Engineer: This site on the dirigent protein from Providencia sneebia mixes exposed hydrophobic side chains with acidic ones, across strands, loops and a helix. How can an antibody Fv cover the greasy parts while satisfying the charges?

The target sequence is: MKDPSSVIFMDLKAYSTKIVGDGEEMKICGLVNAKNSYGAYAGSRMFISHVTITGYRIETGFIAISSSNEEDKAILEMCNN

The starting design is: VH: EVQLVESGGGLVQPGGSLRLSCAASGFTFTAFLMHWVRQAPGKGLEWVGLIRPANGKTIYDPKFQDRATISADNSKNTAYLQMNSLRAEDTAVYYCAREPNNLLQYWGQGTLVTVSS VL: DIQMTQSPSSLSASVGDRVTITCRASRDISKSLNWYQQKPGKAPKVLIYYALIRIEGVPSRFSGSGSGTDYTLTISSLQPEDFATYYCLQTEGYPWTFGQGTKVEIK

Co-folded model of the target and the binder:
Amino acid sequence: MKDPSSVIFMDLKAYSTKIVGDGEEMKICGLVNAKNSYGAYAGSRMFISHVTITGYRIETGFIAISSSNEEDKAILEMCNN
Amino acid sequence: EVQLVESGGGLVQPGGSLRLSCAASGFTFTAFLMHWVRQAPGKGLEWVGLIRPANGKTIYDPKFQDRATISADNSKNTAYLQMNSLRAEDTAVYYCAREPNNLLQYWGQGTLVTVSS
Amino acid sequence: DIQMTQSPSSLSASVGDRVTITCRASRDISKSLNWYQQKPGKAPKVLIYYALIRIEGVPSRFSGSGSGTDYTLTISSLQPEDFATYYCLQTEGYPWTFGQGTKVEIK
């Protein structure tokens, strides 16, 4: 069980991504570290958040947090593409 | 809470037309893409097309392009699928779904269209 | 158009079995593939994004693998609630295309 109030985000980067017509989506990538059910930090994992920007507003459509080394690599690949 | 509700299904004669609605709530409608996906009874899922409500841009599967029109009314947070020249093989449950970045995570429960000769 | 060939079209399995479902794309789709579960009368529910990434709330017994043209969904220990139809969806190119589905039935 994770404690959301203890979550640490690091190395945040934002990238412009998808175009349909002249619209724009962005992704926010970085590292996240959160306490496990024993109250200890279990180490950093990659995350990606898919967001859209509408004027001054940012709205999150989806977030993924890696749960394995293989998922870390997949998210890093999405972040770099 | 993200919600999508399809409506406008029903019984229609071959050669007829129907307009389906997808009413959206719980998110900024113009910030996402809206897709239409259908499923004939006992069959698989079939992608119909999409719209970006912010600019009205659409993309269709070519097999529907000459008889389907996807549109949106941003004042009503609603996407539409107009189908013309309906045939028996168009009998299906029609779903709408919201996309950010190639993910269809939120779907409506669907509306049934029956084309009966 | 990218064709997706999903196999098997159906299978029978017991609770606790390991189940493997495959999709093959007609060309390289660079992991732009999602997996869906659908129960009768319900809309599809996404399980796996970008071939590998499990969606939040999806049980850890579900996993995805593959690259290029060949992709696999694995259920490591089948549970009663997993009897459903499964679909892959490629999102590399328009039109988006689903596999034809795999019905997983109780043995």

Analyst: The heavy chain lies mainly over the strands and loops, and the light chain reaches the helix. All structures and outcomes here are computed, not measured. Numbering is sequential along each chain, and each mutant is compared with the incumbent, the best design so far.

Engineer: If we swap in light-chain Y94E, does the binder hold on any differently?

Analyst: Not really; the prediction is about the same. This CDR-L3 tyrosine only grazes target K18, and glutamate finds no lasting partner despite its complementary charge. Light-chain I55 also loses contact with target F62. We keep the starting design.

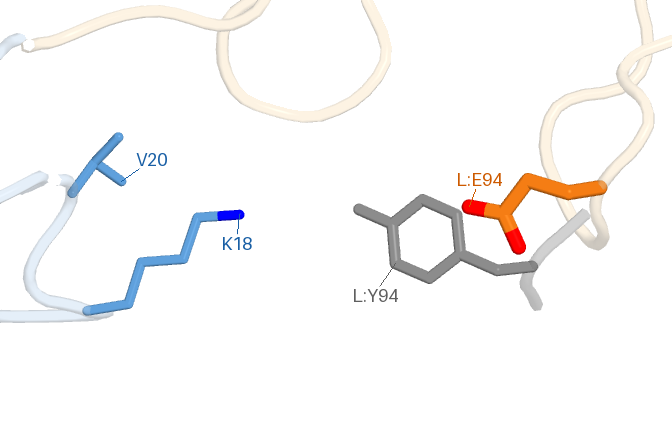
Light-chain Y94E near target K18 and V20, with the old side chain gray, the new one orange and target residues blue. Dashes in these pictures mark polar contacts in a single prediction; some don't hold up in repeat predictions, and the text doesn't count them.

Engineer: Does binding survive heavy-chain F32I intact?

Analyst: No, it is predicted to weaken. The CDR-H1 phenylalanine rests against target E59 and G61, and the mutant has no reliable pose. A branched side chain may be a poor substitute for a flat ring here, so F32 stays.

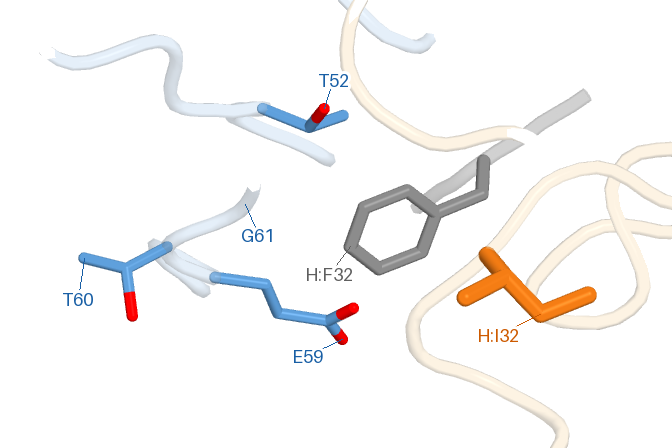
Heavy-chain F32I with target T52, E59, T60 and G61.

Engineer: If heavy-chain R98I were the only difference, would binding remain the same?

Analyst: No, it is expected to decrease. This CDR-H3 arginine hydrogen-bonds to the backbone of target G61, which an isoleucine side chain cannot do. That may contribute, but the mutant's placement is too uncertain to tell. R98 stays.

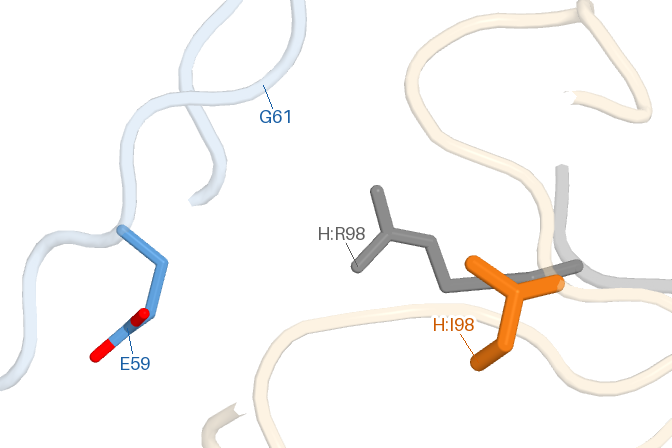
Heavy-chain R98I with target E59 and G61.

Engineer: Does light-chain L52K change the hold?

Analyst: Yes, it is predicted to hold better, and becomes the incumbent. Both side chains touch target A74 from CDR-L2, but the pose shifts. Heavy-chain T28 gains target T54, heavy-chain T30 hydrogen-bonds to target D22, and heavy-chain F32 reaches target T52. Meanwhile heavy-chain F32, R98 and P100 let go of target G61, so the arginine's bond is evidently dispensable in this pose. The gain may come from this reseating, since the lysine adds no contact.

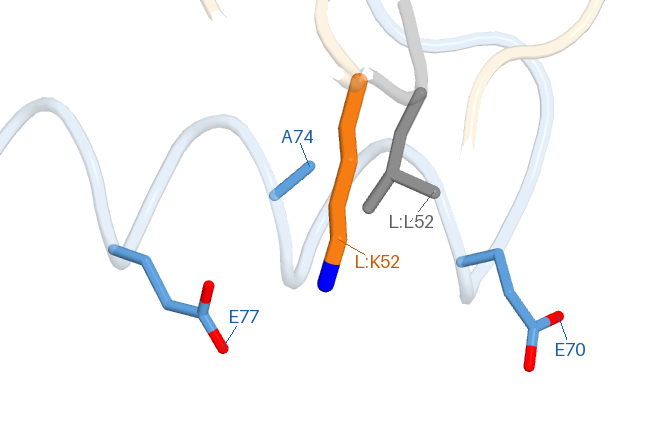
Light-chain L52K with target E70, A74 and E77.

Engineer: Does binding survive heavy-chain T28N/L103R?

Analyst: No, predicted binding weakens sharply, and we drop both edits. In the incumbent, T28 of CDR-H1 touches target T54 and hydrogen-bonds to target E59, while L103 of CDR-H3 lies against target F62. The mutant has no dependable pose. Asparagine could upset the hydrogen bonding, or arginine could put charge into a hydrophobic contact; we cannot separate them.

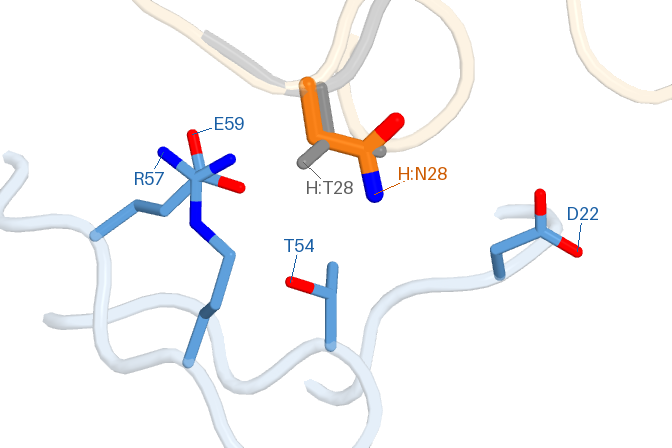
Heavy-chain T28N, laid onto the earlier design's pose, with target D22, T54, R57 and E59.

Engineer: With light-chain R54V alone, would binding stay the same?

Analyst: No, computed binding falls steeply. This CDR-L2 arginine hydrogen-bonds to target S67 and lies against target E71, forming a salt bridge. Valine has neither the reach nor the charge, which plausibly explains why no convincing pose emerges. We keep arginine.

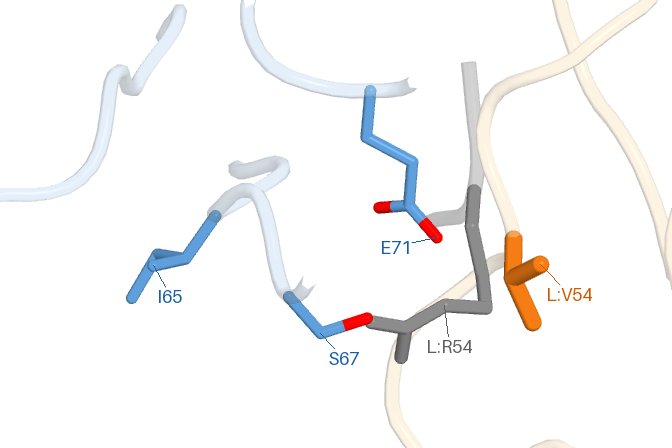
Light-chain R54V with target I65, S67 and E71.

Engineer: If we swap in heavy-chain N101S with light-chain E56V, is the hold any different?

Analyst: Yes, the predicted hold is far weaker, so neither is kept. N101 in CDR-H3 hydrogen-bonds to target T17 and H50, and through its backbone to target E25. E56 in CDR-L2 rests on target I63, bonded backbone to backbone. Serine may be too short, or valine may disturb the backbone pairing, but the mutant's pose is unresolved and neither edit can be singled out.

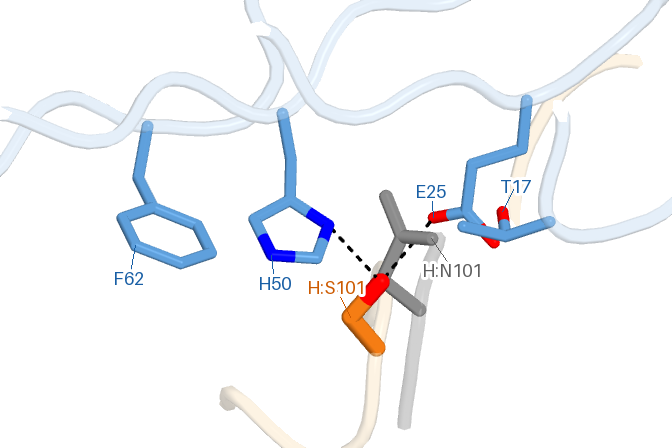
Heavy-chain N101S with target T17, E25, H50 and F62.

Engineer: Does binding come through light-chain Y50F intact?

Analyst: Yes, it is predicted to be about the same. Either ring sits against target M78 from CDR-L2, suggesting that the hydroxyl contributes little. The incumbent stands.

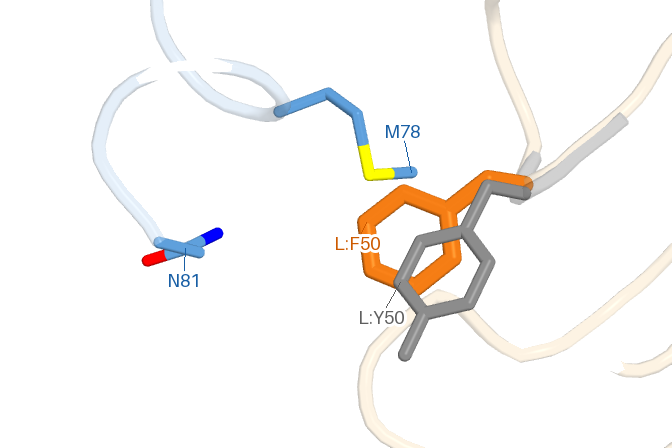
Light-chain Y50F with target M78 and N81.

Engineer: If light-chain R54Q were the only difference, would binding be unchanged?

Analyst: No, it is expected to drop heavily. Glutamine can donate hydrogen bonds, but it is shorter than arginine and cannot form the salt bridge to target E71. The mutant cannot be placed with confidence, so polarity alone seems insufficient. R54 stays.

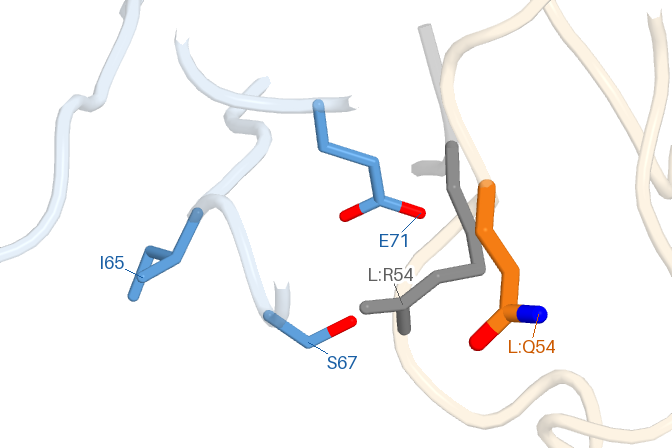
Light-chain R54Q with target I65, S67 and E71.

Engineer: Does swapping in light-chain Y50K alter the hold?

Analyst: Yes, the modelled hold improves, and this is the new incumbent. Lysine lies against target M78 as the ring did. Heavy-chain N101 loses its bond to target T17, and light-chain R54 loses packing against target E71 but keeps the salt bridge. These contacts do not explain the gain. Positive charge may suit the acidic helix, although no new salt bridge appears.

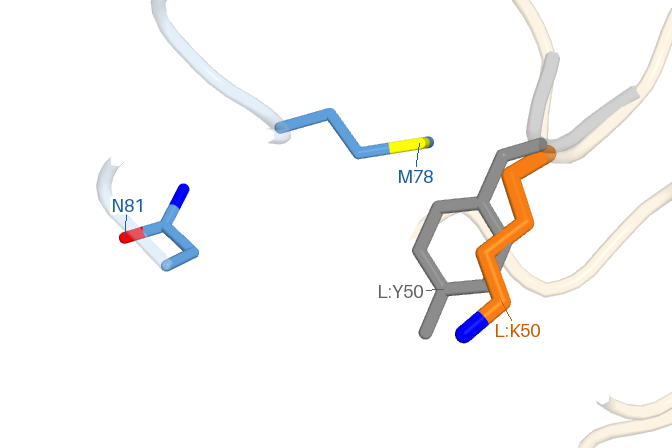
Light-chain Y50K with target M78 and N81.

Engineer: Does binding survive heavy-chain R52E?

Analyst: No, it is predicted to weaken greatly, and the edit is set aside. In the incumbent, this CDR-H2 arginine touches target V20 and hydrogen-bonds to the backbone of target I19. Glutamate cannot donate that bond, which may matter in this background, but there is no trustworthy pose to inspect.

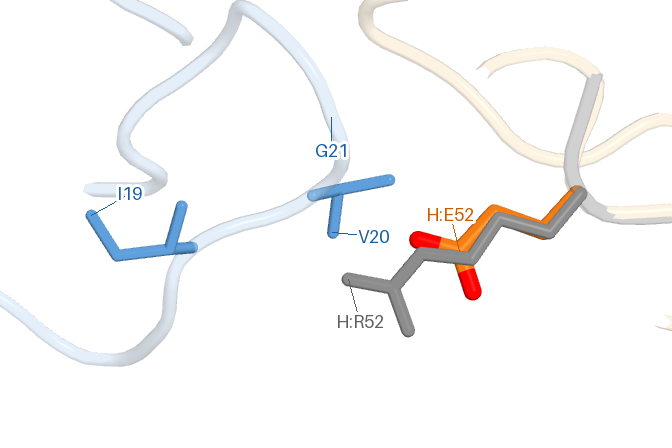
Heavy-chain R52E, laid onto the earlier design's pose, with target I19, V20 and G21.

Engineer: Would binding remain the same with just heavy-chain F32L?

Analyst: No, the predicted decrease is large. Phenylalanine now sits against target T52 and E59, whereas leucine only brushes target V20 and T52. Heavy-chain N101 also loses packing on target E25. Heavy-chain Q105 gains target F62 and light-chain R54 regains packing on target E71, apparently without compensating. As with isoleucine, hydrophobicity seems insufficient without the ring, so F32 stays.

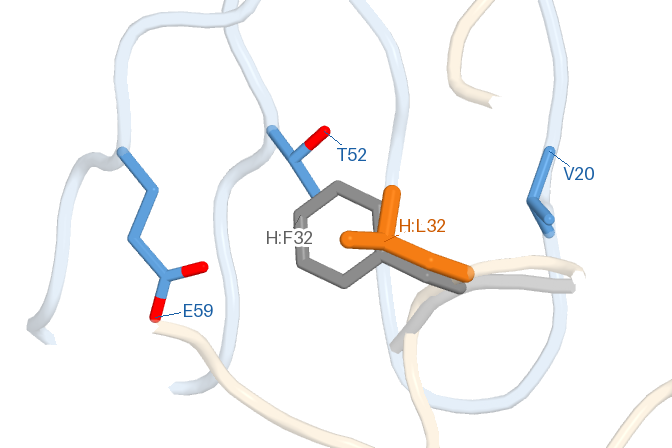
Heavy-chain F32L with target V20, T52 and E59.

Engineer: If we swap in light-chain R54Y, does it hold any differently?

Analyst: Yes, the computed hold is much weaker, and we keep arginine. The mutant finds no credible pose in place of the one linking R54 to target S67 and E71. Tyrosine offers bulk and a hydroxyl but, like valine and glutamine, no positive charge, which is probably what this spot needs.

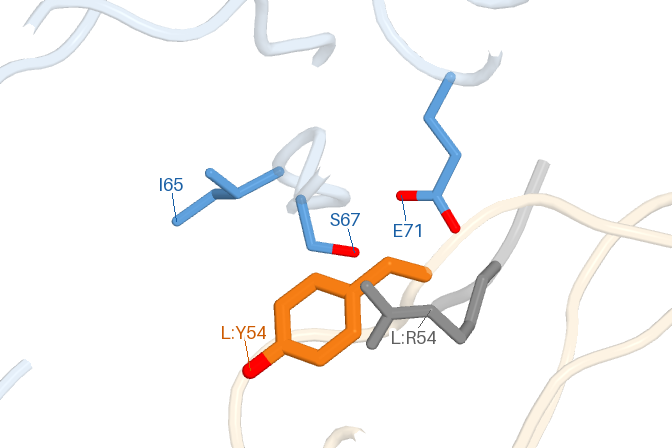
Light-chain R54Y with target I65, S67 and E71.

Engineer: Does binding survive heavy-chain R52E with light-chain K52L?

Analyst: Yes, and it is predicted to improve, so both go into the incumbent. Glutamate keeps the contact with target V20 and trades arginine's bond to the target I19 backbone for one to the G21 backbone. The restored leucine touches target A74, as lysine did. R52E alone fares far worse on the same background, so its effect depends on the light-chain edit. The contacts do not explain that coupling, and without K52L alone on this background we cannot divide the credit.

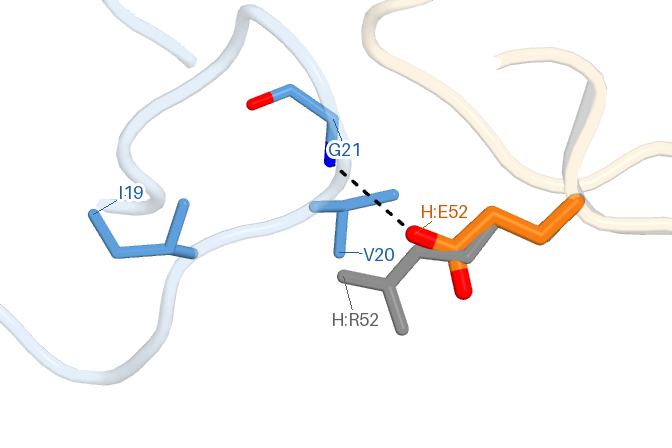
Heavy-chain R52E with target I19, V20 and G21.

Engineer: If heavy-chain L103I and light-chain E56A were the only differences, would binding remain the same?

Analyst: Yes, the prediction is about level, so the incumbent stays. Isoleucine covers target F62 as leucine does, and alanine preserves both the packing and the backbone bond with target I63, suggesting that the carboxylate is unnecessary. Heavy-chain Q105 gains target F62 and light-chain Y49 hydrogen-bonds to target H50, with no net benefit.

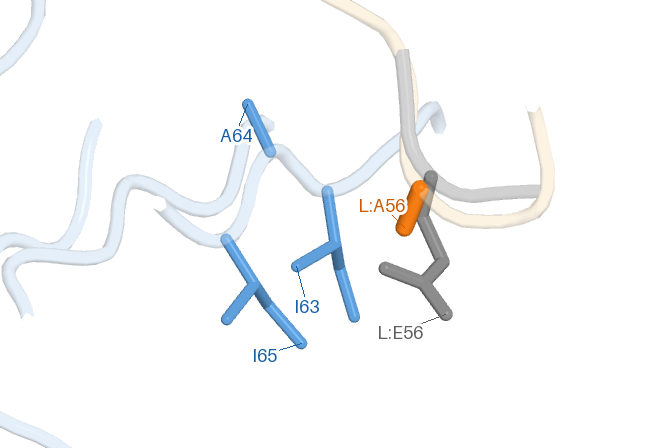
Light-chain E56A with target I63, A64 and I65.

Engineer: Which design is best overall?

Analyst: The one that differs from the start by heavy-chain R52E and light-chain Y50K. Its predicted binding is far better than the starting design's, with moderate confidence in the interface.

Its sequence is: VH: EVQLVESGGGLVQPGGSLRLSCAASGFTFTAFLMHWVRQAPGKGLEWVGLIEPANGKTIYDPKFQDRATISADNSKNTAYLQMNSLRAEDTAVYYCAREPNNLLQYWGQGTLVTVSS VL: DIQMTQSPSSLSASVGDRVTITCRASRDISKSLNWYQQKPGKAPKVLIYKALIRIEGVPSRFSGSGSGTDYTLTISSLQPEDFATYYCLQTEGYPWTFGQGTKVEIK

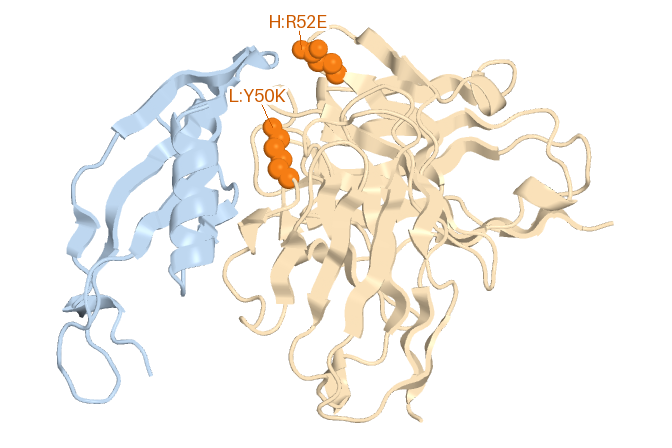
The final complex, with the target pale blue, the binder pale orange and side chains that differ from the start as orange spheres.

Engineer: What does this target want from a binder?

Analyst: The predictions favor arginine at light-chain 54 for target S67 and E71, and phenylalanine at heavy-chain 32 against target T52 and E59. They favor lysine over a ring at light-chain 50, beside target M78. The models also keep hydrophobic cover on target F62, A74, I75 and M78 through light-chain Y49, L52, I53 and I55 and heavy-chain L103. Salt bridges join heavy-chain E99 to target K18 and light-chain K31 to target E77, though neither is probed by an edit.

Heavy-chain T28 and N101 supply hydrogen bonds and are worth preserving, with the caveat that each is changed only alongside another edit. Light-chain 56 seems to work mainly through its backbone. The predictions argue against neutral replacements for light-chain R54, aliphatic ones for heavy-chain F32, and isoleucine at heavy-chain 98. They favor glutamate at heavy-chain 52 when light-chain 52 is leucine but not when it is lysine, so avoid choosing those positions independently.